User: The target is thioredoxin-like protein Clot from Kingdonia uniflora.

Target sequence: MPLKIVDATLSTFDQVFEKFKSENKPKFILFLADKNPSTNLSWCPDCVDAEPVIYKKLEASSDDLELLRAYVGDRPTWRNPHHPWRVDSKFKLKGVPTLVRWENDTINGRLEDHEAHIESKIDALLNGN

Starting minibinder: NIFLMYLDEAYYLYRLYRDYPEVRRRIRRYIRRMLRIRDREELRRAFRELSRFIDEFEARYLQ

The predicted pose of the binder on its target:
């Protein structure tokens, strides 16, 4: 299935997230380090490493699912301990990449930065395990 | 080259903590280790250990 991807930044997240929550399909959020426009690569190598694996798995799914890519900002923005998504009571983000499943108006599964590139863990997240 | 990207991040952290000699010494030790690594998973693991150390330092001492 073609993967529907919507992008959000810190400034657009609230608007994008409200629309995303209203979609009646399986939903996932991928928190990523911002990309350099000239290379189209995230500044965080863990993100660069994980992205192709994540997209391959999501595209191979038979479900019509949606992915919100949430960009955390540049290195100084992300390294701020008061970063909005680090302190957010729902997300409490600790690293990038982070992949979450959004179901029933809550987070129902989560892969942290050390797991988000691992195929079997992505498969488990897709299947609700 | 993903290997170079991991090294670039470690050097960024090294420059960021120029005023913290003990932190810089730990980062330099990680960089030396990463320079000898040829396996992708081993490199990722070394970088994650470095990242965890930095996160713990920031949470304990910079908040």
């Amino acid at each position: 299935m073609p993967l529907k991807i919507v992008d959000a930044t810190l400034s657009t997240f609230d608007q994008v997230f409200e629309k995303f929550k209203s979609e009646n399909k399986p939903k996932f959020i991928l928190f990523l380090a911002d990309k350099n426009p000239s290379t189209n690569l995230s500044w965080c190598p863990d993100c660069v490493d994980a992205e192709p694996v994540i997209y391959k798995k999501l595209e191979a799914s038979s479900d019509d699912l949606e992915l919100l890519r949430a960009y955390v900002g540049d290195r100084p923005t992300w390294r701020n301990p008061h970063h909005p998504w680090r302190v957010d009571s729902k997300f409490k983000l600790k690293g990038v990449p982070t992949l979450v499943r959004w179901e029933n108006d809550t987070i129902n599964g989560r892969l942290e930065d050390h797991e988000a590139h691992i195929e079997s863990k992505i498969d488990a997240l897709l299947n609700g395990n | 080259n993903i290997f170079l990207m991991y090294l670039d991040e470690a050097y960024y952290l090294y420059r960021l903590y120029r005023d913290y000699p003990e932190v810089r010494r730990r980062i330099r030790r990680y960089i030396r280790r990463m320079l000898r690594i040829r396996d992708r998973e081993e490199l990722r693991r070394a970088f994650r250990e470095l990242s965890r150390f930095i996160d713990e330092f920031e949470a304990r001492y910079l908040q």

Reply: All structures here are predicted, and every verdict on binding is computed from them rather than measured.

User: What does the binder mutation p.Leu43Ile do?

Reply: It comes out level with the starting design, which remains the baseline. Neither leucine nor isoleucine at this helix 3 position keeps hold of any target residue. Binder Asp55 loses its salt bridge to target Arg79 at no apparent cost.

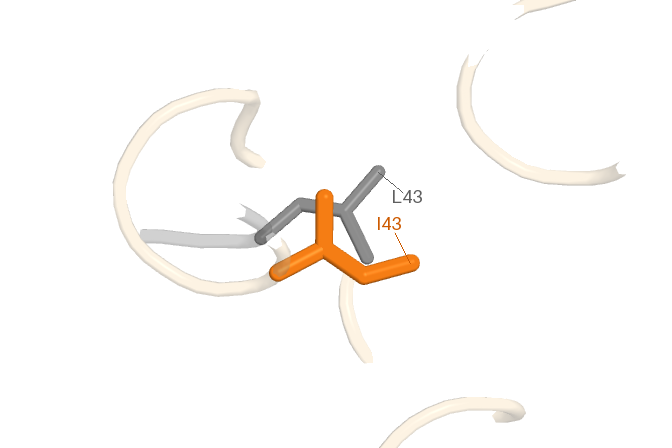
The p.Leu43Ile site, with the old side chain gray and the new one orange; target residues, blue in these close-ups, are too distant to appear here. Each close-up shows one of several predicted models, with close polar atoms joined by dashes; the description keeps to bonds found in a majority of the models.

User: What about p.Tyr12Trp/p.Gln63Ile?

Reply: The prediction is about even, so neither mutation is kept. On helix 1, Tyr12 rests against target Arg75, and the larger tryptophan also reaches target Arg79. At the binder's tail, isoleucine turns a glancing contact with target Pro81 into proper packing. The extra contact brings no clear benefit.

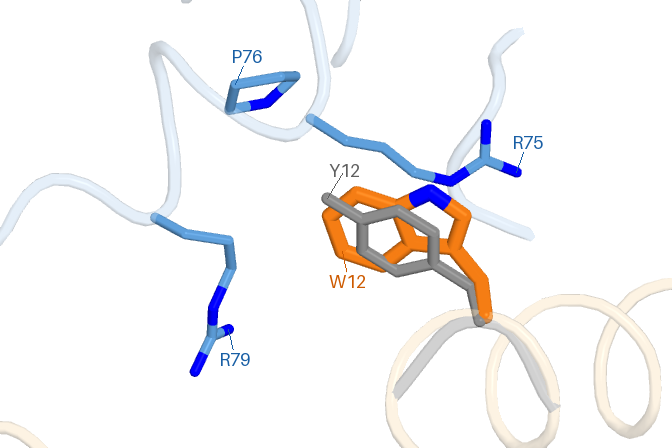
The p.Tyr12Trp mutation beside target Arg75, Pro76 and Arg79.

User: And p.Leu13Tyr?

Reply: This step also finishes level, and the baseline stands. Leu13 on helix 1 has no lasting partner, and tyrosine only grazes target Arg79, which again loses its salt bridge to binder Asp55.

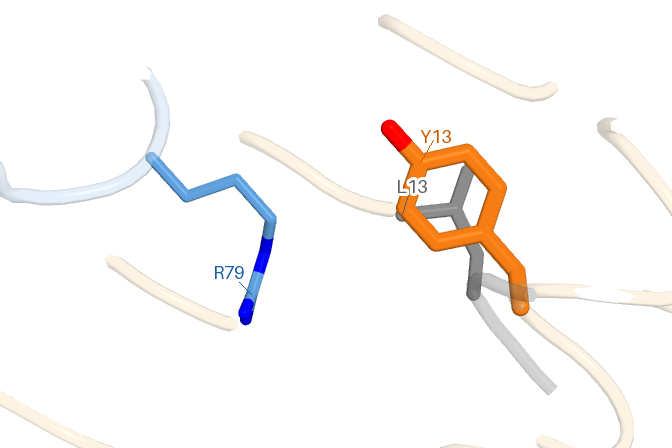
The p.Leu13Tyr mutation with target Arg79.

User: How does p.Arg48Ser fare?

Reply: It comes out far ahead in the prediction and becomes the baseline. Arg48 on helix 3 lies against target His114, which the small serine hardly reaches. Meanwhile, binder Tyr12 and Leu13 gain packing against target Arg79, and binder Asp55 gives up its bridge to that residue. Removing a long side chain may let the helices settle differently in this version of the binder.

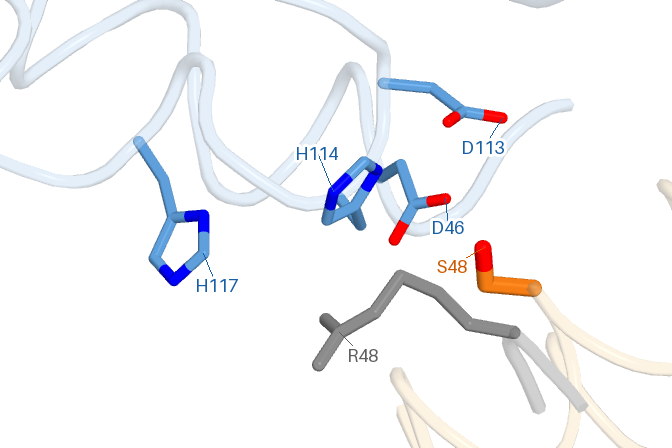
The p.Arg48Ser mutation among target Asp46, Asp113, His114 and His117.

User: What happens with p.Glu9Arg/p.Glu58Lys?

Reply: The pair falls far behind and is dropped. In the baseline, Glu9 on helix 1 packs against target Trp43 and Arg75 and forms salt bridges with target Arg75 and Arg79. Glu58 on helix 3 skims target Arg79, Pro81 and Arg86. The variant cannot be placed reliably, so its contacts are unknown. Repulsion from the target's arginines is a plausible cause, though the effects of the two charge reversals cannot be separated.

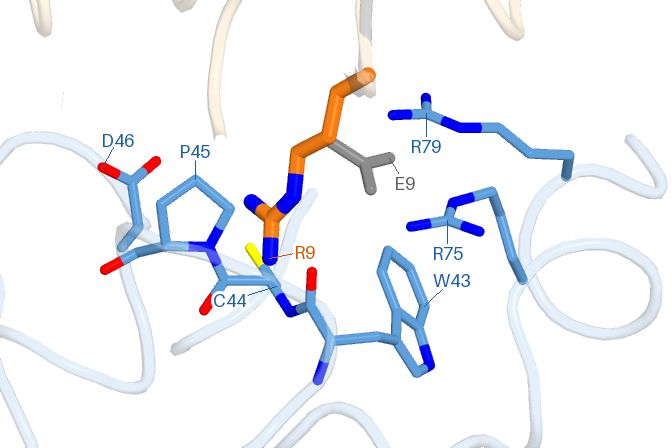
The p.Glu9Arg mutation laid onto the earlier pose, near target Trp43, Pro45, Arg75 and Arg79.

User: What does p.Met5Ile do?

Reply: It lands far behind in the prediction, so the baseline is unchanged. Met5 on helix 1 covers the nonpolar target residues Pro45 and Val48, whereas the variant has no dependable docked position. Isoleucine is also hydrophobic, but its shorter, branched shape may fit poorly as this baseline sits on the target.

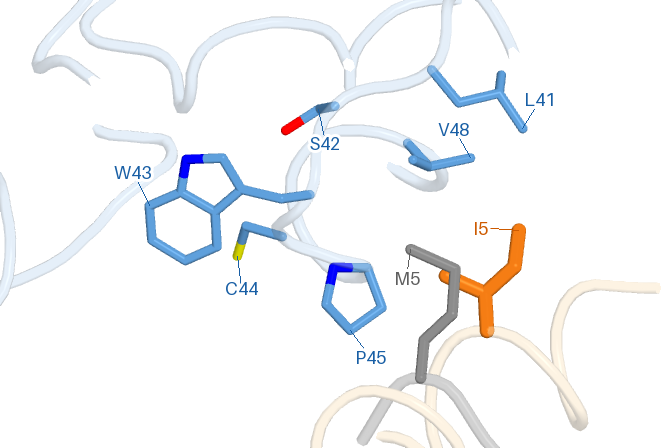
The p.Met5Ile mutation near target Leu41, Trp43, Pro45 and Val48.

User: And p.Arg40Asn?

Reply: This comes out far behind too, and arginine stays. Arg40 on helix 3 forms a salt bridge with target Asp49, and after the mutation the binder's placement is uncertain. Asparagine is shorter and uncharged, which suggests that the charge pair is an important anchor.

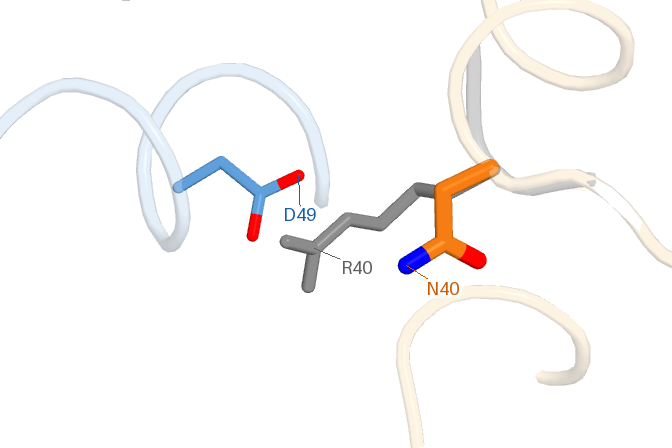
The p.Arg40Asn mutation laid onto the earlier pose, with target Asp49.

User: How about p.Ile2Leu/p.Phe47His?

Reply: The prediction puts it behind, and neither mutation carries forward. On helix 1, leucine keeps Ile2's packing against target Pro45 and Val48 and adds target Asp49. On helix 3, Phe47 brushes target Asp46 and Arg79, while histidine brushes only the aspartate. Binder Glu58 gains a bridge to target Arg79, but binder Glu9 stops packing against target Arg75. These mixed changes do not single out a cause.

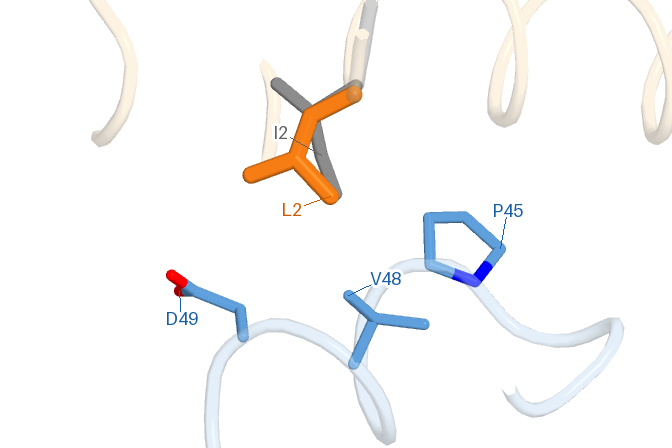
The p.Ile2Leu mutation beside target Pro45, Val48 and Asp49.

User: What comes of p.Gln63Ala?

Reply: It ties with the baseline and is not kept. The terminal glutamine's faint contact with target His82 disappears, and binder Glu58 gains a bridge to target Arg79. The side chain at this tail position seems to matter little.

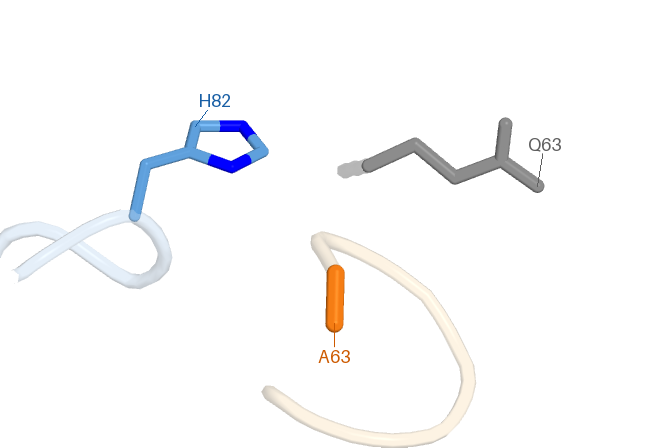
The p.Gln63Ala mutation with target His82.

User: And p.Glu58Val?

Reply: Valine comes out ahead in the prediction and joins the baseline. Where glutamate only skims target Arg79, Pro81 and Arg86, valine sits against the proline. A nonpolar side chain probably suits that ring better. The gain comes even though binder Arg52 loses its salt bridge to target Asp113.

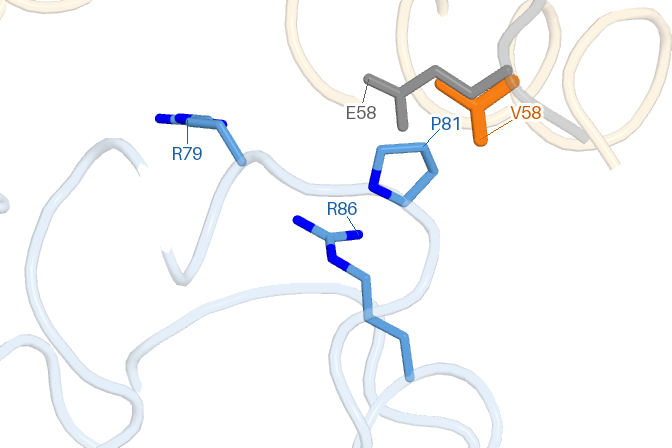
The p.Glu58Val mutation among target Arg79, Pro81 and Arg86.

User: What does p.Leu16Arg do?

Reply: It comes out behind, so leucine remains. Leu16 on helix 1 leans on target Arg79, but arginine finds no stable partner, although binder Arg52 recovers its bridge to target Asp113. Leucine can pack along the carbon chain of an arginine, whereas another positive charge is probably pushed away.

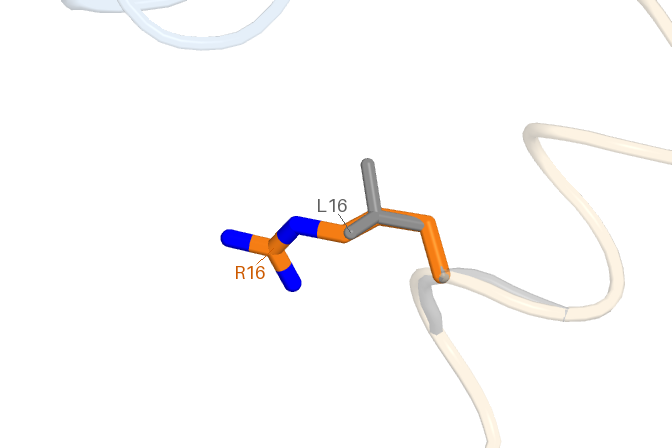
The p.Leu16Arg site with the old binder laid onto the new pose and no target residue near enough to draw.

User: How does p.Val58Ile compare?

Reply: The two are about level, and valine stays. Both pack against target Pro81, so either branched nonpolar residue seems to serve. Binder Leu62 adds packing against that proline and a backbone hydrogen bond with target His82, without a clear advantage.

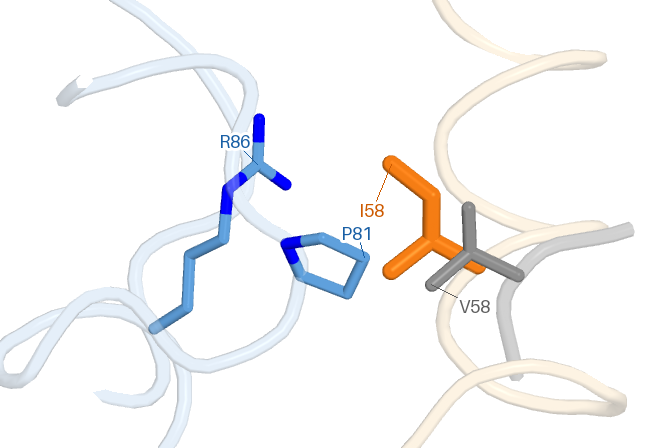
The p.Val58Ile mutation beside target Pro81 and Arg86.

User: What about p.Glu41Arg/p.Phe47Trp?

Reply: This step moves ahead in the prediction, and both helix 3 mutations enter the baseline. Glu41's hydrogen bond to target His117 is lost, and arginine makes no lasting contact in its place. Trp47 replaces phenylalanine's light touches with a hydrogen bond to target Asp46. Tryptophan's ring NH is a donor that phenylalanine lacks, which could contribute, but neither mutation is seen alone.

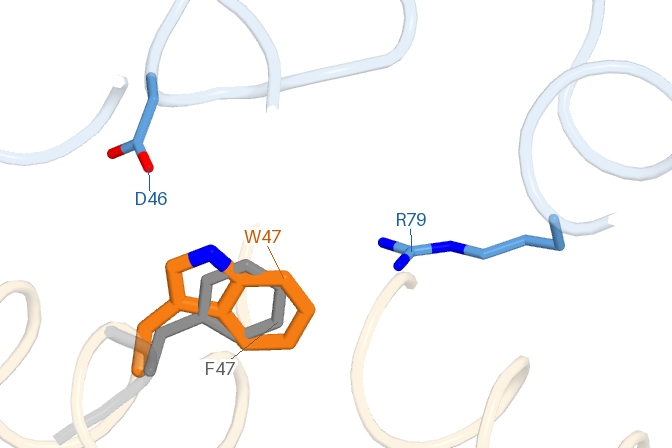
The p.Phe47Trp mutation with target Asp46 and Arg79.

User: And p.Ser48Arg/p.Ser51Asp?

Reply: The result is a draw, leaving the baseline as it is. Arg48 regains its packing against target His114. Nearby on helix 3, Ser51 has no regular partner, while aspartate forms a salt bridge and a backbone hydrogen bond with target Arg79, but sits near the like charge of target Asp113.

Binder Trp47 gains packing against target Pro45 and Asp46, as does binder Ile54 against target Arg79. However, binder Ile2 and Met5 come off target Pro45, and binder Tyr12 comes off target Arg79. The gains and losses may cancel.

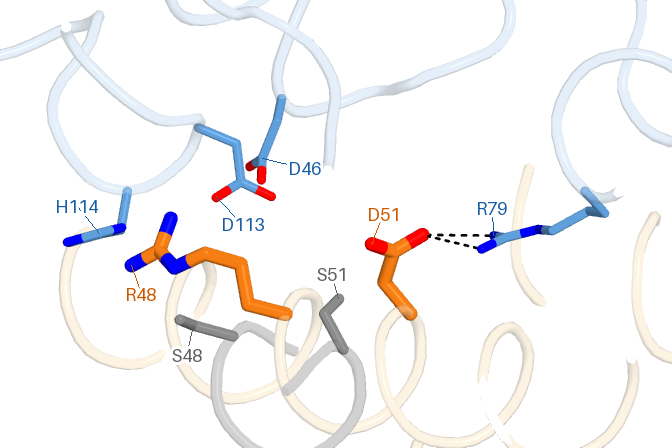
The p.Ser48Arg/p.Ser51Asp mutations among target Asp46, Arg79, Asp113 and His114.

User: What does p.Ser51Asp do alone?

Reply: It comes out far behind in the prediction and is set aside. Unlike serine, aspartate bridges to target Arg79, but it again lies near target Asp113, now without the backbone hydrogen bond. Binder Tyr6 loses packing against target Asp46, binder Glu9 loses it against target Pro45, and binder Gln63 loses a hydrogen bond to the backbone of target Pro81. Arg48 thus appears to compensate in the previous step, perhaps by easing repulsion between the aspartates.

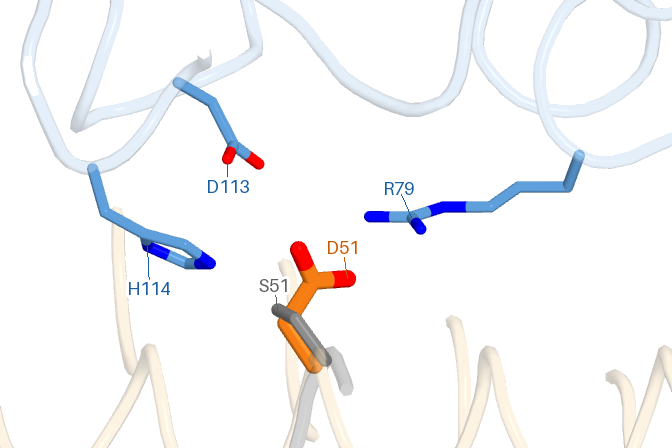
The p.Ser51Asp mutation near target Arg79, Asp113 and His114.

User: How about p.Met5Ile/p.Ser51Asp?

Reply: Together they come out ahead and form the new baseline. The binder shifts on the target, with Ile5 keeping methionine's contacts to target Pro45 and Val48. Asp51 makes both the salt bridge and the backbone hydrogen bond with target Arg79, though target Asp113 is still close. Binder Ile54 now packs against that arginine, and binder Asp55 bridges to it. Target Pro45 gains binder Trp47 and loses binder Ile2, while binder Glu9 stops packing against target Trp43 and Arg75.

Each mutation alone falls far behind, although p.Met5Ile does so on an earlier baseline. The shorter isoleucine may allow a pose in which Asp51 engages more favorably.

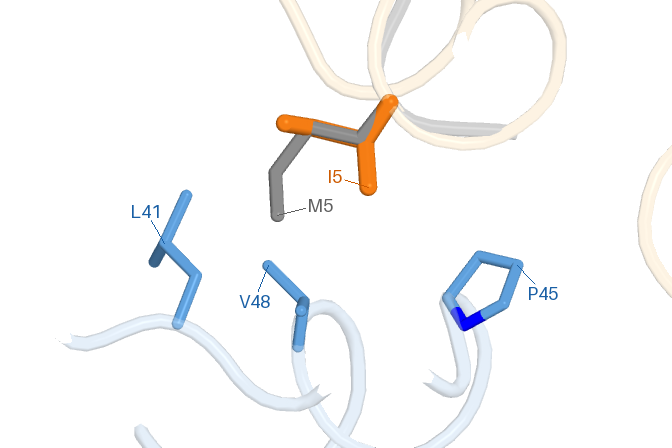
The p.Met5Ile mutation with the old binder laid onto the new pose, near target Leu41, Pro45 and Val48.

User: Which design is best overall?

Reply: It is the one carrying p.Met5Ile/p.Glu41Arg/p.Phe47Trp/p.Arg48Ser/p.Ser51Asp/p.Glu58Val. It comes out far ahead of the start in the prediction, with a confidently modelled interface.

Final sequence: NIFLIYLDEAYYLYRLYRDYPEVRRRIRRYIRRMLRIRDRRELRRAWSELDRFIDEFVARYLQ

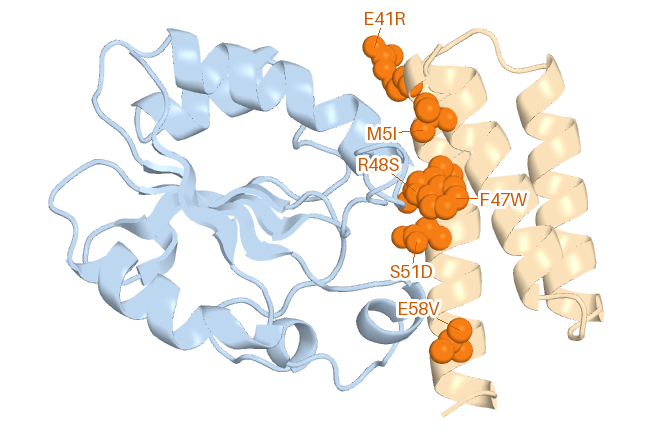
The whole final complex, with the target pale blue, the binder pale orange and side chains that differ from the start as orange spheres.

User: What does this target want from a binder?

Reply: The predictions favor nonpolar cover for target Pro45 and Val48, shared among binder Ile2, Ile5, Tyr6 and Trp47, with the tyrosine also hydrogen bonding to target Asp46. Around that patch they favor opposite charges: binder Arg40 and Arg44 for target Asp49, binder Glu9 for target Arg75, and binder Asp51 and Asp55 for target Arg79. Binder position 58 does best with a branched nonpolar side chain, near target Arg79 and Pro81.

They argue against replacing binder Arg40 with a short neutral residue, and against bringing positive charge toward the target's arginines, as at binder position 16 and probably 9. Extra contacts at the binder's tail bring little. Other preferences depend on context: binder Ser48 is strongly favored over arginine in the starting design, and Asp51 comes out ahead only alongside Ile5, so those positions are best judged together.